Side-chain changes in a nanobody against a TIGR02450 family Trp-rich protein

Target sequence: MNRLNPRKLLLSKWTAAHPQRREKHFLVTELFCDEEGTVLDIELQAVLTRRCQRLSWQTLQNDSEWRMGWR

Starting nanobody sequence: DVQLVESGGGSVQAGGSLRLSCAASGRTSDIFATAWFRQAPGKEREFVVAISRSSGSPSYADSVKGRFTISVDNAKDTVYLQMNSLKPEDTAVYYCAAFGYLDSGLKIRQYWGLGTQVTVSS

Structure prediction before any mutation:
Amino acid sequence: MNRLNPRKLLLSKWTAAHPQRREKHFLVTELFCDEEGTVLDIELQAVLTRRCQRLSWQTLQNDSEWRMGWR
Amino acid sequence: DVQLVESGGGSVQAGGSLRLSCAASGRTSDIFATAWFRQAPGKEREFVVAISRSSGSPSYADSVKGRFTISVDNAKDTVYLQMNSLKPEDTAVYYCAAFGYLDSGLKIRQYWGLGTQVTVSS
């Protein structure tokens, strides 16, 4: 599992271990918090297609699917 | 906003070297990362190297590690890619990319140059 601090995920770079349709490299472009400031979700943008998706931040903990940095 | 202009491409024999430049102009203070990507004919554009302003640590694709070196001249808003030990497989159009904030700082923008051709002959 990737050990992450969700408050530091903004602008982080990620590589999909199993890329689809030219979407291999990603950037965290937004954090979504609850009323108390706890991070719940992130916006993840594919670099080449610019497609955005909103995911639970814990999705990035899965190191079989997500690698930290662009590789 | 931000404009990127690549230069330094050309033709070289295998084993040779080239140095690419990416000059940025405009609102460059909002850029937090720059990268090089490349695209060979008939292939998807692929990652080569990136460097972030915050860490200053570059990350390289495995295929270029040890042969390519990225560097930054902040006074000139210019990023360089030194390419050594070039192989025919390195033949591609090389694109500079920059990532920064919108005016409000709420959204991330990508800026891309038009690319510079690198051709490596056997």

The site spanned target strand residues L11, K13, H25, L27, T29 and R50 and loop residues L10, R22, V47, L48, W70 and R71. The nanobody, numbered sequentially here, covered it with its three CDRs and with framework residues F37, E44, R45, F47 and W112. All structures and binding verdicts came from computed models, not measurements. Each variant was compared with the parent sequence, meaning the best design up to that point.

The first variant was I108Y+Q110W, both in CDR3. I108 lay against target L11, L27 and T29, while Q110 hydrogen-bonded to target Q45, R50 and the V47 backbone. The variant likely ranked far below the parent sequence as a binder. It could not be placed reliably on the target; crowding or lost hydrogen bonds could have been responsible.

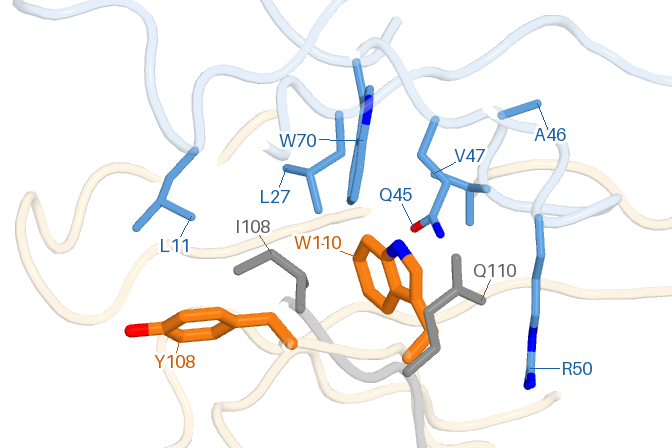
I108Y+Q110W overlaid on the earlier pose, with old side chains gray, new ones orange, and target residues, including L11, L27, V47 and R50, blue. The close-ups each come from a single predicted structure, whose polar contacts are dashed; the text follows the consensus of the predictions, so the two can differ.

F32Y+F99M changed a CDR1 ring touching target L11 and L27 and a CDR3 ring touching target V47 and W70. In the prediction, the pair seemed to hurt binding badly. No trustworthy complex emerged, and the two effects could not be separated.

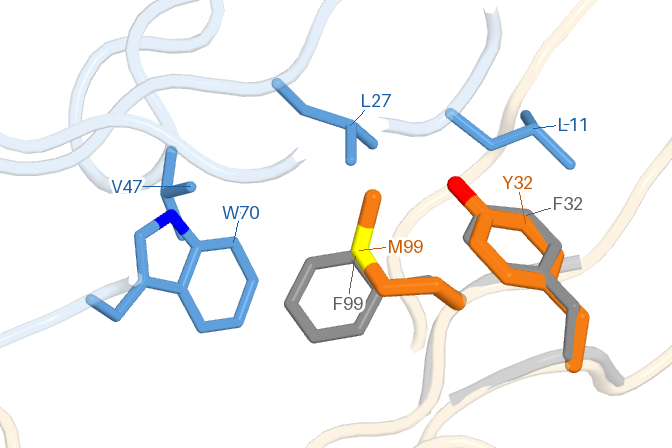
F32Y+F99M overlaid on the earlier pose near target L11, L27, V47 and W70.

F99W enlarged that same ring beside target V47 and W70. The variant won on predicted affinity and became the parent sequence. W99 kept both contacts and reached target L27, so the broader indole plausibly covered more nonpolar surface, although binder Q110 lost its hydrogen bond to target Q45.

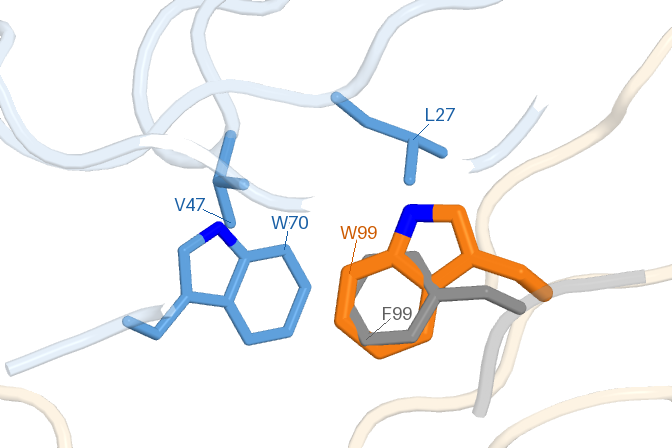
F99W with target L27, V47 and W70.

Y101R+L106G altered two CDR3 residues: Y101 grazed target L11, and L106 made no consistent contact. The pair left the modelled hold on the target tighter, and both substitutions were kept. R101 only brushed target L10 and L11, and G106 still had no steady partner, so the contacts did not explain the gain.

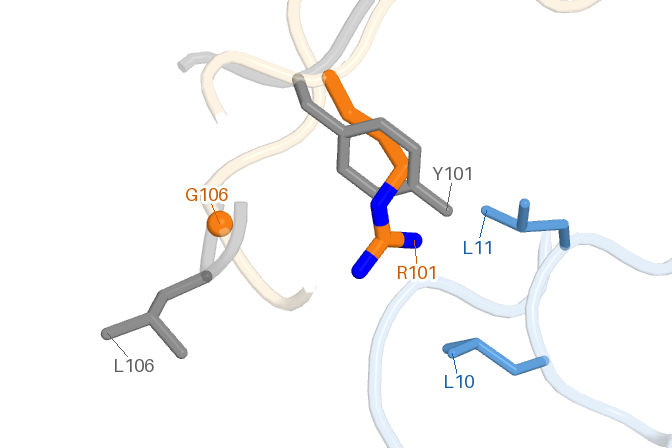
Y101R+L106G near target L10 and L11.

W99V+R101L replaced the indole lying on target L27, V47 and W70 and the arginine skimming target L10 and L11. The binder likely ranked well below the parent sequence, with no dependable pose. Valine may have been too short to span the patch, though R101L could also have contributed.

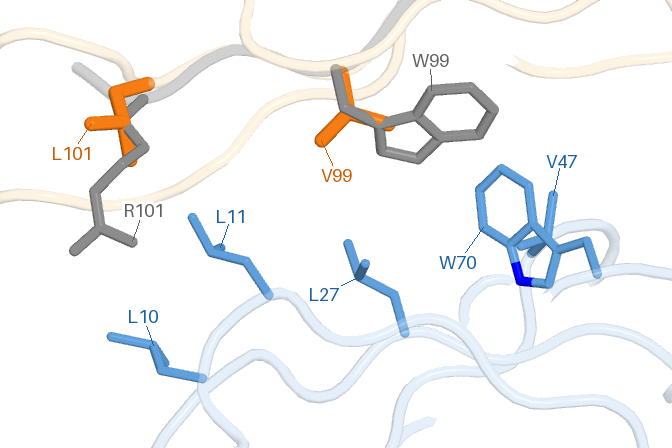
W99V+R101L overlaid on the earlier pose near target L10, L11, L27, V47 and W70.

A35G+S59Y changed a CDR1 and a CDR2 residue, each in faint contact with target W70. Together they appeared very harmful to predicted binding, and the complex became uncertain. Glycine might have loosened the nanobody's fold, or tyrosine might have crowded W70.

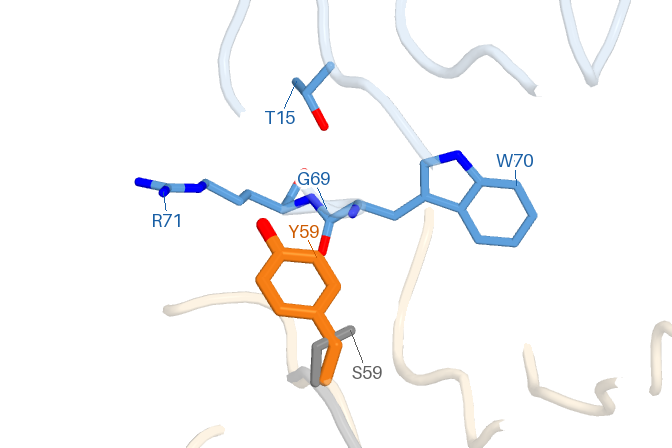
S59Y overlaid on the earlier pose near target T15, W70 and R71.

S59A removed just the hydroxyl from the serine bordering target W70. The variant roughly tied on computed affinity and was not kept. A59 touched W70 just as lightly, suggesting that the hydroxyl contributed little.

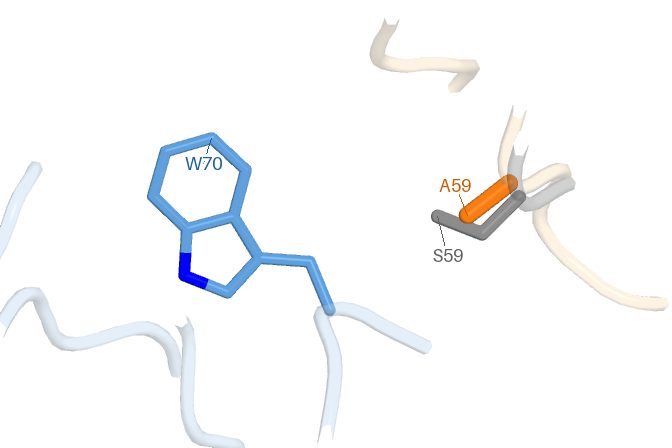
S59A beside target W70.

S52G+W99R changed a CDR2 serine grazing target K13 and the indole on target L27, V47 and W70. The predicted hold was far looser, without a credible binding arrangement. A charge probably suited that nonpolar patch poorly, but the glycine's share was unknown.

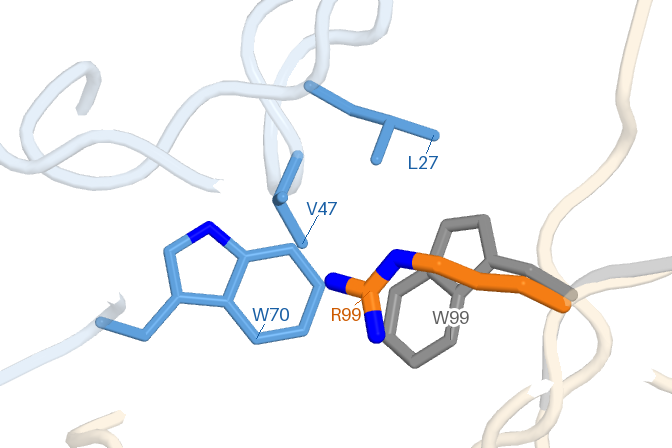
W99R overlaid on the earlier pose near target L27, V47 and W70.

W99M put a flexible, nonpolar chain in place of the ring against target L27, V47 and W70. The binder likely fell far below the parent sequence and had no settled pose. Hydrophobicity alone seemed insufficient here; a broad, rigid face probably mattered too.

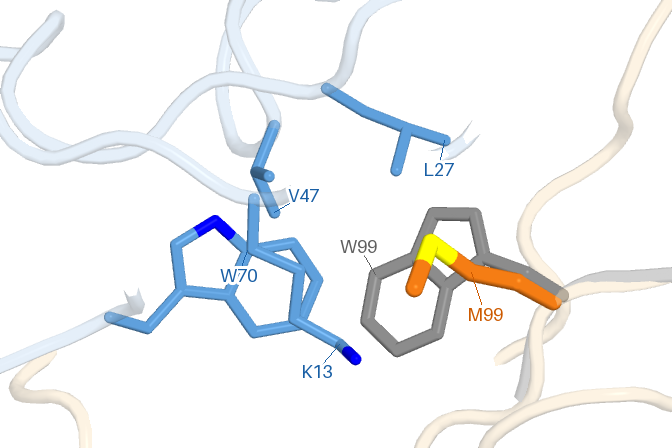
W99M overlaid on the earlier pose near target L27, V47 and W70.

I108W enlarged the side chain that now rested on target L11 and T29. It seemed to damage modelled binding severely. The nanobody could not be positioned with confidence, as with the earlier tyrosine-containing variant, suggesting too little room for a ring.

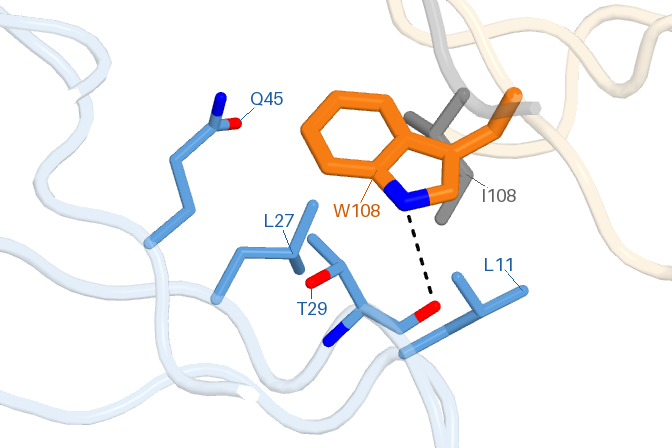
I108W near target L11, L27, T29 and Q45.

F32V+S59K replaced the phenylalanine on target L11 and the serine at the edge of target W70. The variant lost heavily on predicted affinity. V32 still touched L11, K59 found no stable partner, and binder W112 gained contact with target V47. A smaller nonpolar surface at 32 or the new charge at 59 might have caused the loss.

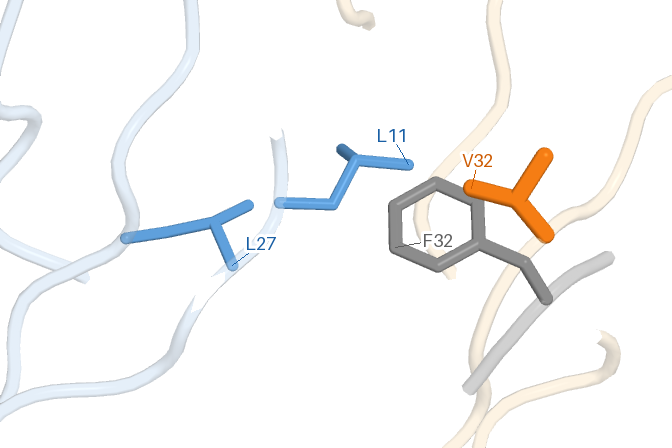
F32V with target L11 and L27.

F32Y, now alone, added a hydroxyl to the ring on target L11. It left the computed hold looser. Y32 kept that contact, and binder K107 gained a salt bridge to target E43, so the contacts offered no clear explanation. The hydroxyl may have been unwelcome among nonpolar neighbours.

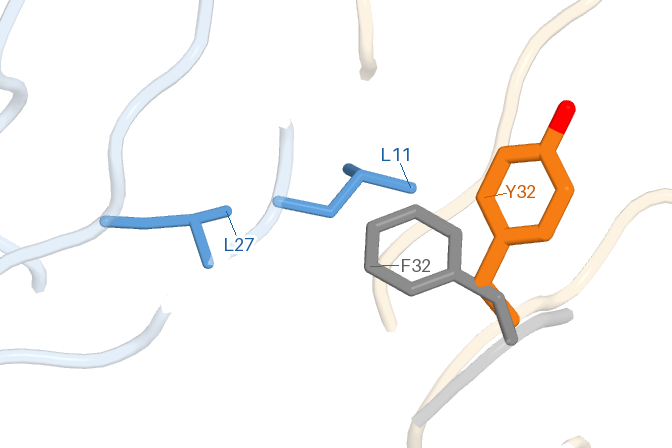
F32Y with target L11 and L27.

W99H offered a smaller, polar ring in place of the indole on target L27, V47 and W70. This binder likely ranked far beneath the parent sequence, and its placement was unreliable. Aromatic character apparently needed to come with enough nonpolar surface.

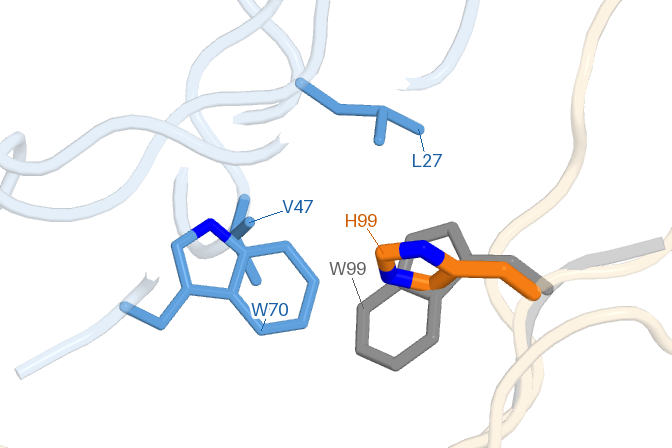
W99H overlaid on the earlier pose near target L27, V47 and W70.

I108V trimmed one carbon from the residue touching target L11 and T29. It seemed to help predicted binding and was carried forward. V108 retained only the T29 contact. Given the results with rings here, a compact side chain may have let CDR3 settle more comfortably.

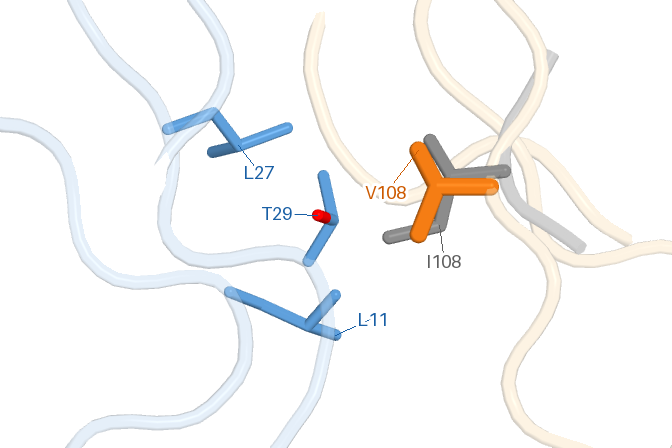
I108V near target L11, L27 and T29.

W99F restored the original ring in place of the indole on target L27, V47 and W70. The variant about tied on modelled affinity, so W99 stayed. F99 now reached all three residues, while binder Q110 regained its hydrogen bond to target Q45 and its packing against V47. Tryptophan's earlier advantage thus seemed to depend on the surrounding sequence.

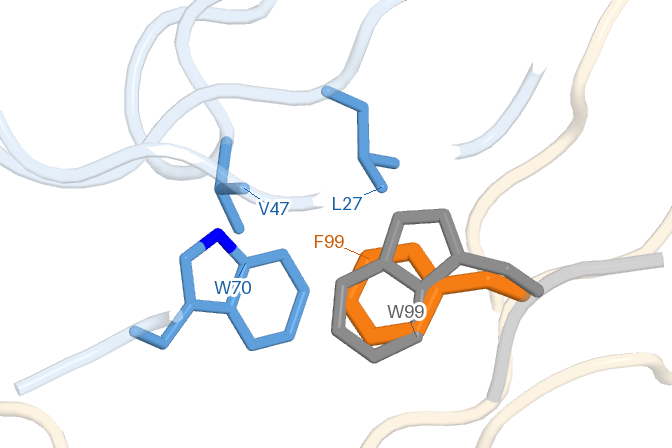
W99F with target L27, V47 and W70.

S52E+Q110D introduced two acids. S52 had only skimmed target K13, while Q110 lay against target R50 and hydrogen-bonded to it and to the V47 backbone. The pair tightened the predicted hold and entered the parent sequence. E52 packed against K13 and D110 against R50, each forming a salt bridge. Charge pairing probably outweighed the lost backbone bond, though neither substitution was tested alone.

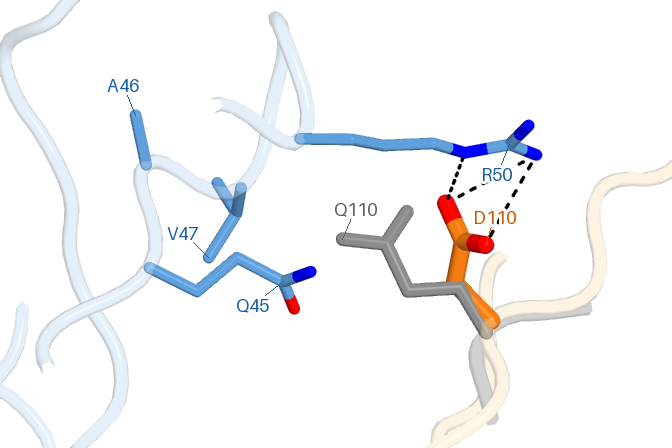
Q110D near target Q45, V47 and R50.

A33Q lengthened a CDR1 residue that had no regular contact with the target. The binder likely ranked alongside the parent sequence, and A33 was retained. Q33 hydrogen-bonded to target K13 and lay against K13 and W70, but the cost of desolvating and ordering a glutamine may have cancelled the benefit.

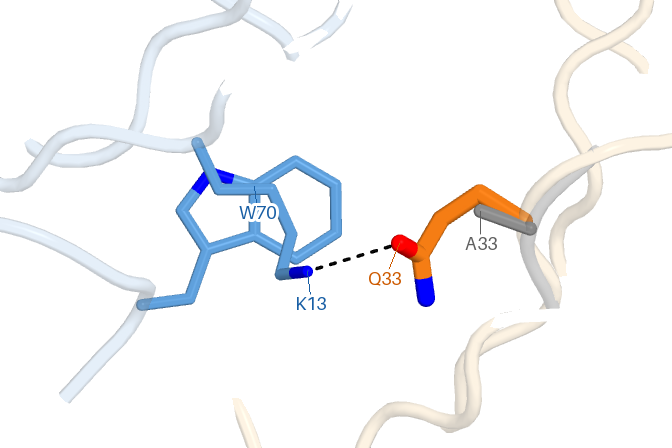
A33Q with target K13 and W70.

The best design overall carried S52E+F99W+Y101R+L106G+I108V+Q110D. It had a confidently modelled interface and was predicted to bind far better than the starting nanobody.

Final nanobody sequence: DVQLVESGGGSVQAGGSLRLSCAASGRTSDIFATAWFRQAPGKEREFVVAIERSSGSPSYADSVKGRFTISVDNAKDTVYLQMNSLKPEDTAVYYCAAWGRLDSGGKVRDYWGLGTQVTVSS

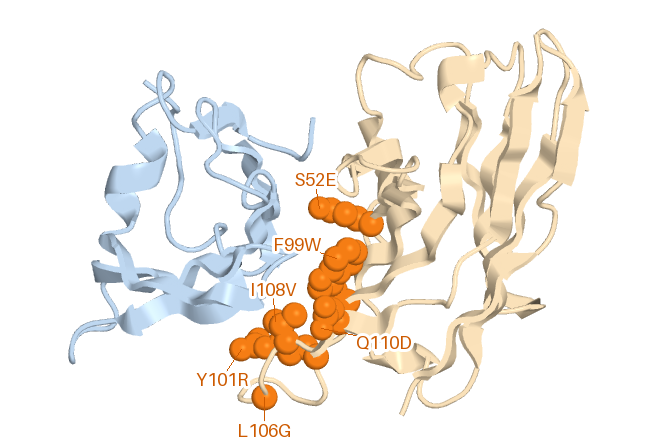
The final complex, with the target pale blue, the binder pale orange and side chains that differ from the start as orange spheres.

For this target, the predictions favored a nonpolar core flanked by acids. Binder position 99 needed tryptophan or phenylalanine against target L27, V47 and W70; methionine and histidine fared badly, as did variants containing valine or arginine there. Phenylalanine was preferred at 32, over target L11 and L27, and a compact valine at 108, beside target T29, where rings were best avoided. E52 and D110 were favored as a pair, opposite target K13 and R50.

Position 59 tolerated serine or alanine, while larger residues appeared only in poorly ranked pairs. R101 and G106 helped together for reasons that stayed unclear. The rest of the modelled interface was never varied: binder F37, R45 and W112 on target L48, E44 on target R22, F47 on target H25, W70 and R71, and A50 on target W70. Where substitutions were tried, the predictions rewarded suitable size and charge more consistently than extra contacts.